Q: The target is a probable redox protein of the C_GCAxxG_C_C family, from Bacillota: MSKDALQVVALHSEGGINCSQAMLSVYGKYFGMPKELAIKVAAAFGGGMGGMGKTCGAVTGAFLVLGLTYEIGNPQSRSEIYGLVKEFTKRFIDLHGSISCTELLGYDMSTEEGMKTIKEKGLTKNICPGLDQSAAEILEELLAGKL

The starting binder is a nanobody: EVQLQASGGGLVQAGGSLRLSCAASGRTEDIFAVAWFRQAPGKEREFVTAIRWNVGSTSYTDSVKGRFTISRDNAKNTVYLEMNSLKPEDTAVYYCATIDVGKPYSITDLSSYDYWGQGTQVTVSS

Computed backbone of the complex, before any changes:
Amino acid sequence: MSKDALQVVALHSEGGINCSQAMLSVYGKYFGMPKELAIKVAAAFGGGMGGMGKTCGAVTGAFLVLGLTYEIGNPQSRSEIYGLVKEFTKRFIDLHGSISCTELLGYDMSTEEGMKTIKEKGLTKNICPGLDQSAAEILEELLAGKL
Amino acid sequence: EVQLQASGGGLVQAGGSLRLSCAASGRTEDIFAVAWFRQAPGKEREFVTAIRWNVGSTSYTDSVKGRFTISRDNAKNTVYLEMNSLKPEDTAVYYCATIDVGKPYSITDLSSYDYWGQGTQVTVSS
């Protein structure tokens, strides 16, 4: 596991921020993004986007980083970023079977019953670090030479 | 502890169909996912498909998408693999396996799977 991937996991598990915030704050620095701005920009994407159990924050955080590769004045930037998003998603799904927080954890945190089970079984604590690591490693492979 | 019994294999001509079953018993409340893996002669065991126990979502390796369907019978604690449009390349011993709830995993990684059934042979002739 790379130094940056370790930092994403540590910030998410112990740093009091969500996985999207951790991803963007660690990798955004390579594109000149201040850490404080990264934390604000990514804040909404925890808990599968605002606690809705939808797209995993490690995935949305990676998408935010991919967006930072946009080159103003390059007509190909949009199609290139969309290609990276599709490739990231394919690799993440190949490993974990989904990008949905609900599917990845096996329970829906947006419901009282699902959240109760997630807390009782420690699912975010036990599962999310591996998701963070996978997202960081895929991102590093796709952005080799830019980080 | 979870016990798994795989069955339904056999010999079929190319283009044919088979249905495999994986019956789970024991502590089935601990199951997060059930997957099928296969091992052709002289090759390593490889991921085919999985279903998430509680939420019902499915995953497929690319070579079987559109031909194979995994499903669960809630009443029987049994997972099925419907295999259609079979090809000689699908010939293998098929194994079902489970991942326990609440631990780190990769859905396609053999080392993530806690319990394994005995294999069932699928042979596809041309």

Where do they meet?

A: Mainly along target residues D94 to Y107, plus K121 and N126, with the binder's CDR3 loop supplying most contacts. Numbering is sequential along each chain, not by an antibody scheme. All structures and binding effects here are computed estimates, not measurements. Each mutant is compared with the working design, the best so far, and only improvements carry forward.

Q: Is binding stronger or weaker with F32T and N54D in the binder?

A: Much weaker, by prediction. F32 lies against target L104 and G106, while N54 hydrogen-bonds to target Y107. The mutant has no reliable placement, and either change could be responsible.

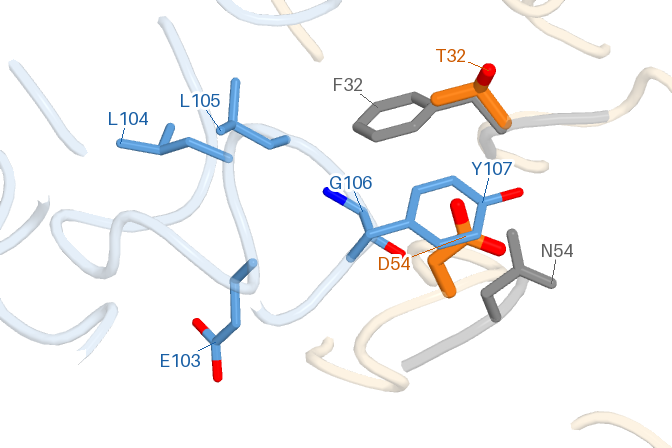
F32T and N54D overlaid on the earlier pose, with old side chains gray, new ones orange and target residues E103 to Y107 blue. Here and below, any dashes link polar atoms that lie close in one sampled model; the discussion ignores those that don't recur across predictions.

Q: Estimate whether S106R improves, impairs or maintains binding.

A: It is predicted to improve it. Serine hydrogen-bonds to the backbone of target L95. Arginine rests against L95 and forms a salt bridge with target E137, so its reach and positive charge probably both help. S106R joins the working design.

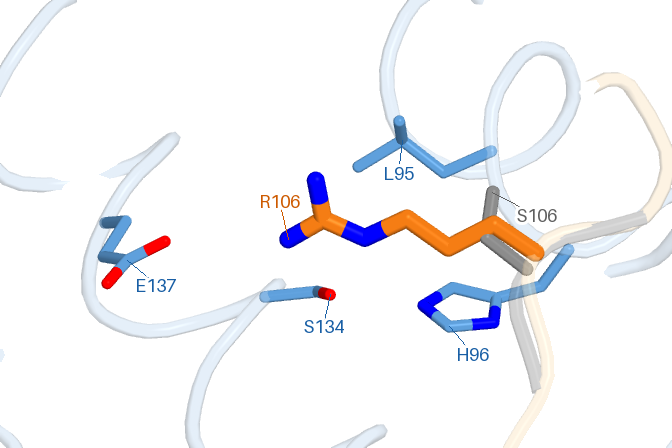
S106R beside target L95, H96, S134 and E137.

Q: Do V55G and Y105G together enhance binding or reduce it?

A: They sharply reduce predicted binding. V55 contacts target E103 and G106. Y105 lies against target H96, bonds to it through its own backbone, and hydrogen-bonds to the backbone of target L104. With both side chains gone, no convincing complex emerges.

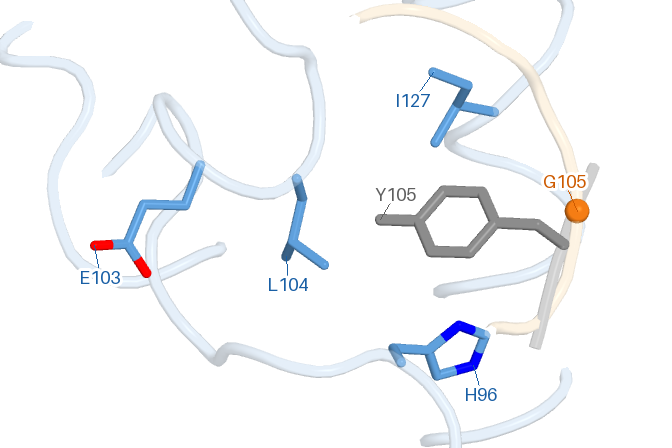
Y105G near target H96, E103, L104 and I127.

Q: Does binding get worse or better with Y105G alone?

A: Far worse in the model, again without a dependable fit. Losing tyrosine is damaging by itself, perhaps because glycine both removes the ring and loosens the loop.

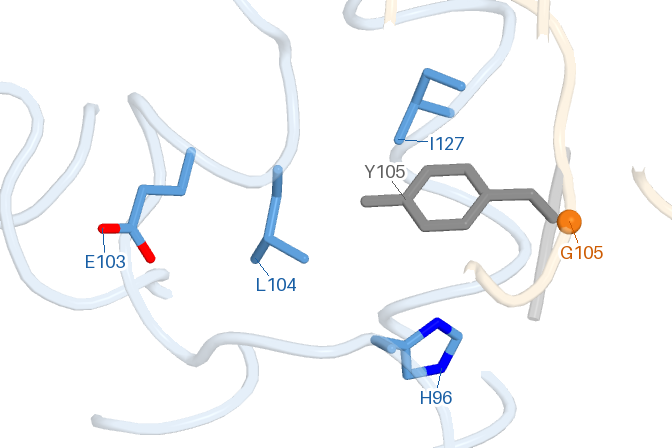
Y105G with target H96, E103, L104 and I127.

Q: Briefly, what is the consequence of V101A?

A: A steep predicted decline. Valine leans on target K121, whereas alanine keeps no consistent contact. It is probably too short to reach the lysine's hydrocarbon stem.

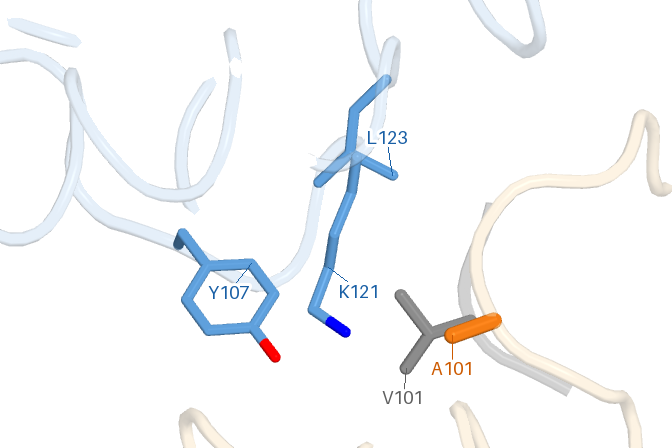
V101A near target Y107, K121 and L123.

Q: Hypothetically, would G102N with Y105S make binding worse or better?

A: Much worse, as modelled. The backbone of G102 hydrogen-bonds to target N126, but the mutant cannot be placed with confidence. Losing the tyrosine ring could be enough, so asparagine's effect is unknown.

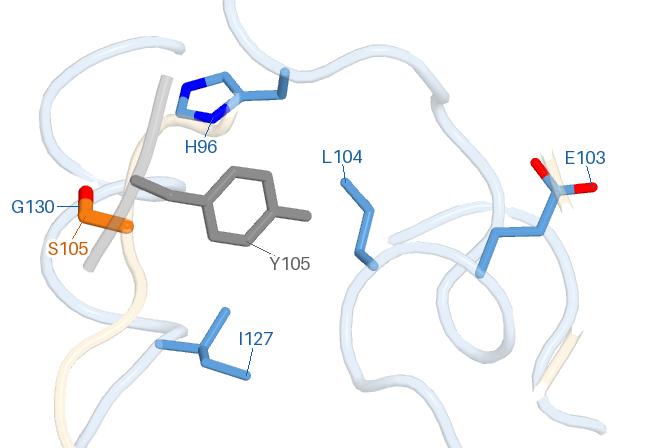
Y105S near target H96, L104 and I127.

Q: Stronger or weaker with Y105K?

A: Predicted binding is far weaker, with no trustworthy bound arrangement. Lysine is long, but its flexible, charged chain apparently cannot replace a flat ring and hydroxyl beside target H96 and L104.

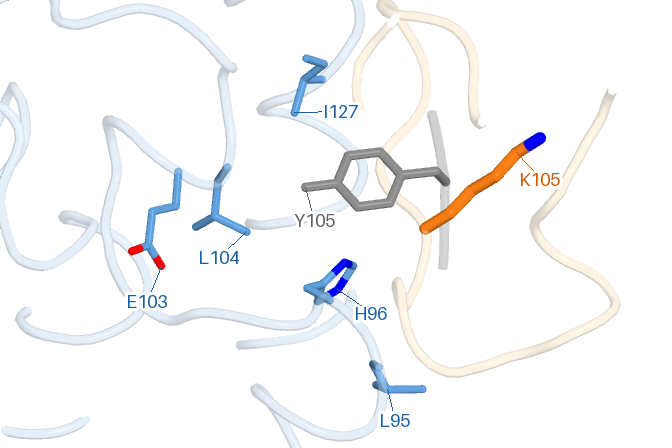
Y105K beside target L95, H96 and L104.

Q: What is the estimate for K103F with P104Q?

A: They are expected to impair binding. K103 and P104 only graze target I127 and N126, respectively. Now F103 rests on N126 and Q104 bonds to it backbone to backbone, but binder G102 loses its bond there. Binder F32 also trades target L104 for I127, and V55 leaves target E103. The new contacts seem to come at the expense of existing ones.

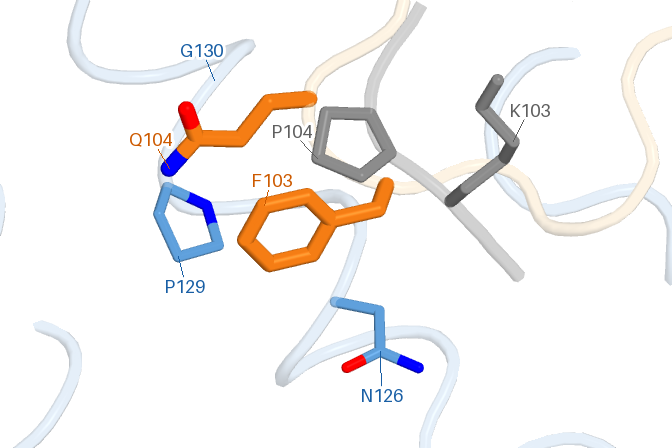
K103F and P104Q near target N126, P129 and G130.

Q: Do V55L and I107L enhance binding or reduce it?

A: They enhance predicted binding, and both enter the working design. The longer L55 reaches target T102 as well as E103 and G106. L107 keeps isoleucine's backbone bond with target L95 and its contact with H96. Elsewhere, binder D62 gains a salt bridge with target K90, while binder N54 stops resting on target Y107 and binder T108 loses its bond to target D94. Extra coverage at position 55 is a plausible cause, but neither change is isolated.

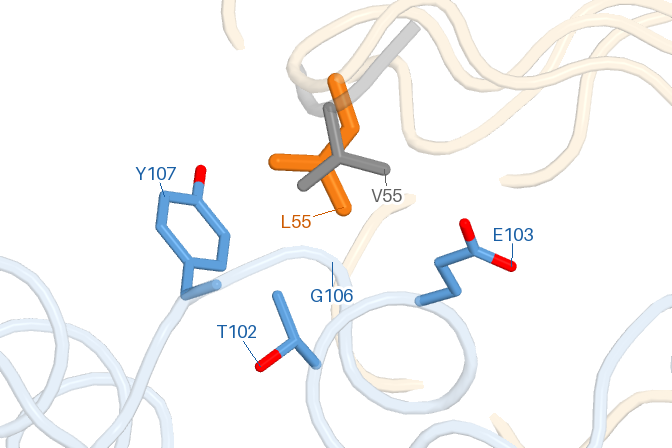
V55L beside target T102, E103, G106 and Y107.

Q: Does binding get worse or better with F32L and G102R?

A: Worse, the model suggests. Leucine only skims target L104 to G106, which phenylalanine covers, and R102 lacks glycine's backbone bond to target N126. Binder E29 and D30 gain polar contacts with target K121, but binder V101 loses its hold there, and the D62 salt bridge disappears.

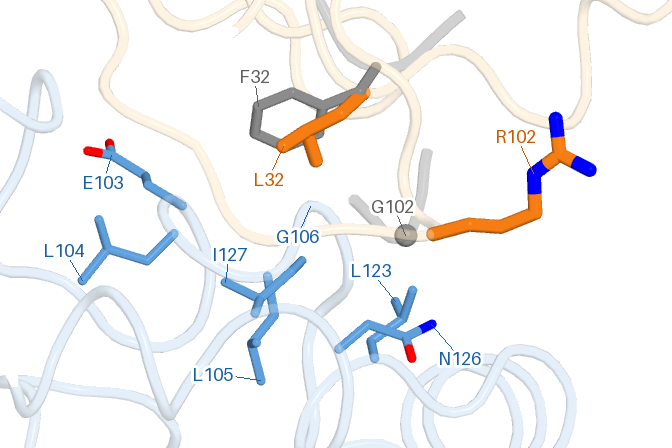
F32L and G102R near target L104, L105, G106 and N126.

Q: Sum up the consequence of P104T.

A: A large computed decline. Proline scarcely meets target N126, while threonine gains a backbone hydrogen bond with it, so the contacts do not explain this. Proline's rigid ring may hold CDR3 in a useful shape.

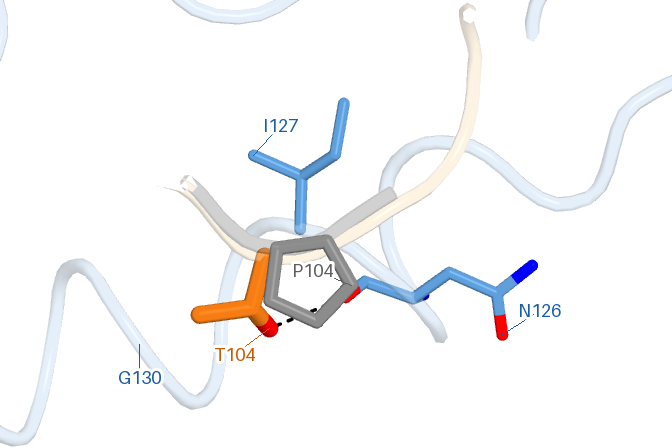
P104T near target N126, I127 and G130.

Q: Would P104S with L107Y make binding worse or better?

A: Worse, by prediction. S104 only brushes the target, while Y107 keeps leucine's contacts and adds target G97. Binder Y105 switches its side-chain bond from the backbone of target L104 to that of H96, where binder R52 loses its own. That rearrangement may be the cost, and either change could cause it.

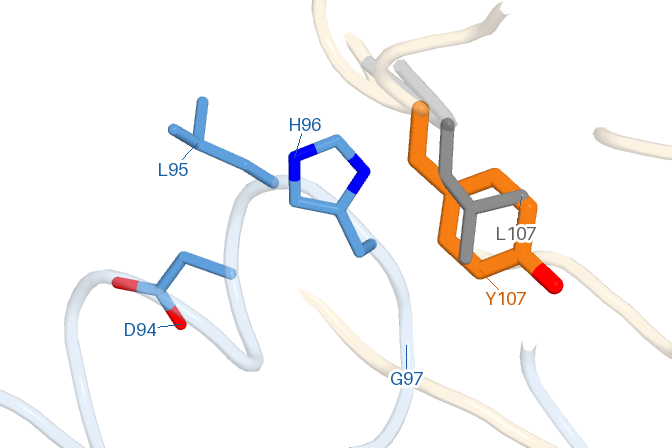
L107Y beside target D94 to G97.

Q: Stronger or weaker with L55S and L107E?

A: Much weaker in the model, which finds no reliable pose. The leucines cover target T102, E103, G106 and H96. Small, polar serine and charged glutamate probably suit those surfaces poorly, though their effects cannot be separated.

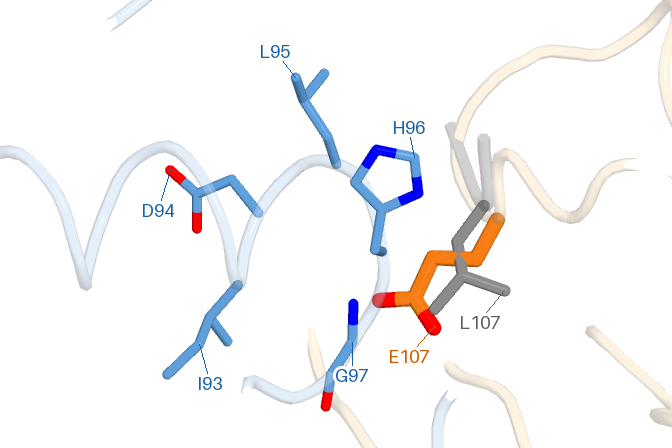
L107E overlaid on the earlier pose, beside target I93 to G97.

Q: Estimate the effect of F32E with P104A.

A: Severe impairment is predicted, and the binder's placement becomes uncertain. A charge replaces the ring against target L104 to G106, and CDR3 loses its proline. Both could contribute.

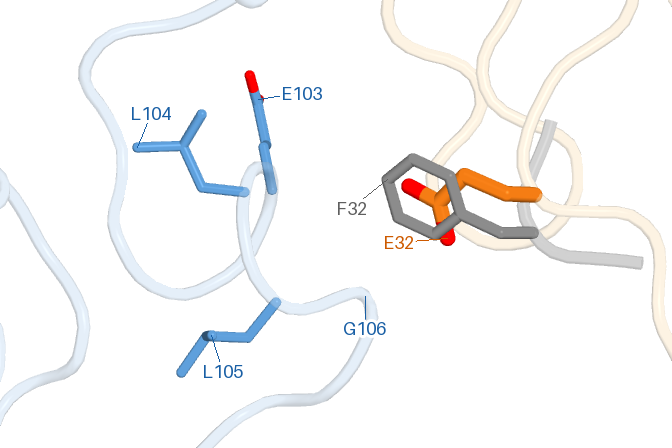
F32E near target E103 to G106.

Q: Do L107I and T108I enhance binding or reduce it?

A: They enhance modelled binding, and the working design takes both. Restoring isoleucine at 107 keeps the contacts with target L95 and H96 and adds G97. I108 settles against target L95, which threonine only grazes. Better nonpolar packing probably helps, though the credit belongs to the pair.

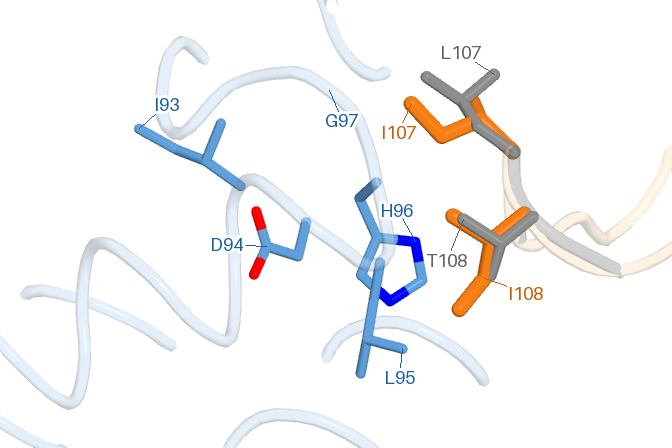
L107I and T108I beside target I93 to G97.

Q: Does binding get worse or better with S57D?

A: It is expected to get worse. Serine sits against target E103. Aspartate does too, but brings negative charges together, which suggests repulsion. Binder F32 also loses contact with target L104.

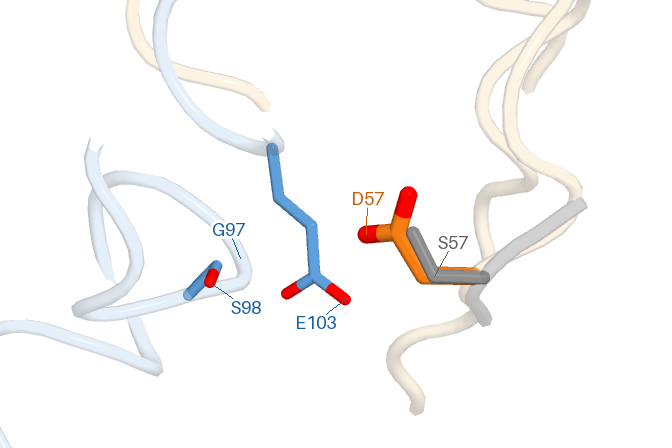
S57D near target G97, S98 and E103.

Q: In brief, what follows from L55H with Y105L?

A: A sharp predicted decline, with no credible docked structure. Histidine puts a polar ring where L55 meets target T102, E103 and G106, and leucine cannot make tyrosine's side-chain bond to target L104. The other Y105 mutants suggest that losing tyrosine could suffice.

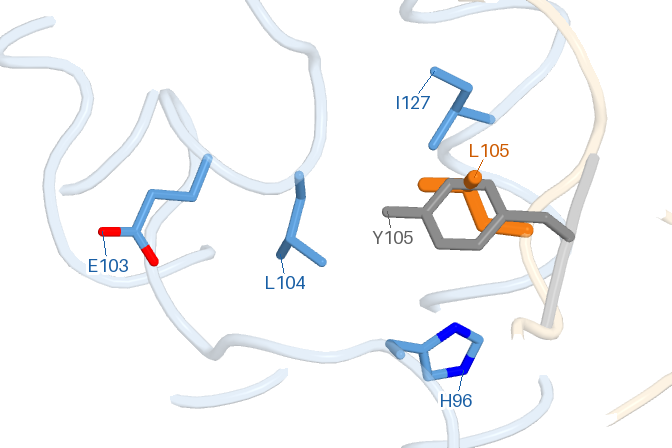
Y105L near target H96, E103, L104 and I127.

Q: Hypothetically, would R52S with I108V make binding worse or better?

A: Worse, as computed. R52 hydrogen-bonds to the target backbone at H96 and E103, while serine makes no lasting contact. V108 only brushes target L95, where isoleucine fits closely. Both replacements seem too short, but their shares are unknown.

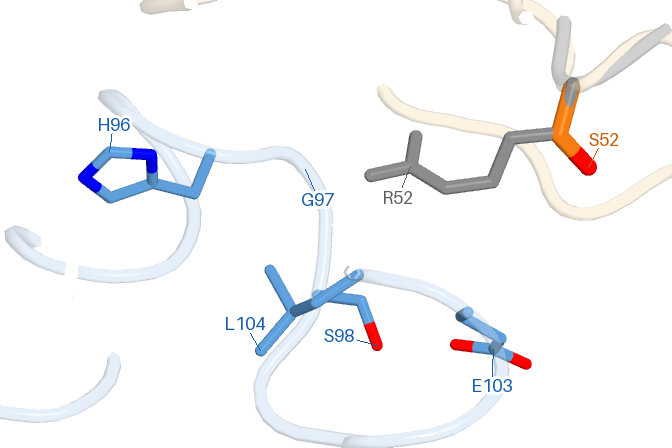
R52S near target H96, G97 and E103.

Q: Which design comes out best overall?

A: The one carrying V55L, S106R and T108I: EVQLQASGGGLVQAGGSLRLSCAASGRTEDIFAVAWFRQAPGKEREFVTAIRWNLGSTSYTDSVKGRFTISRDNAKNTVYLEMNSLKPEDTAVYYCATIDVGKPYRIIDLSSYDYWGQGTQVTVSS

It is predicted to bind far better than the start, with a confidently modelled interface.

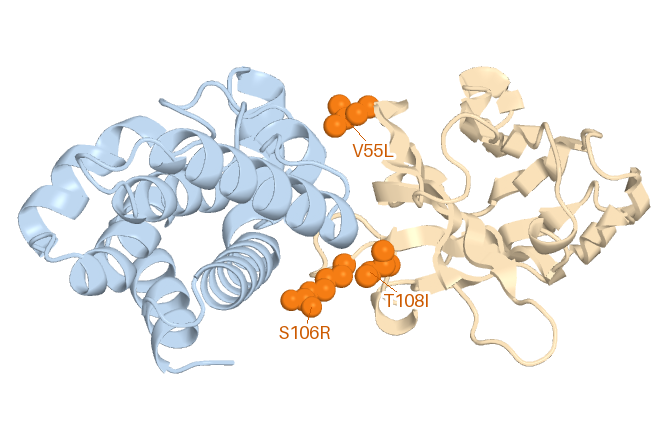
The whole final complex, with the target pale blue, the binder pale orange and side chains that differ from the start as orange spheres.

Q: What does this target want from a binder?

A: The predictions favor aromatic residues at binder positions 105 and 32: tyrosine beside target H96 and L104, and phenylalanine over target L104 to G106. They favor arginine at 52 to reach the target backbone, and at 106 to meet target S134 and E137. Nonpolar side chains fill out the interface, with binder L55 by target T102 and E103, V101 on target K121, and I107 and I108 along target L95 to G97. Binder G102 and P104 appear worth keeping, probably for loop shape.

They disfavor replacing those rings or the proline, shortening the side chains that lie against the target, and placing a negative charge beside target E103.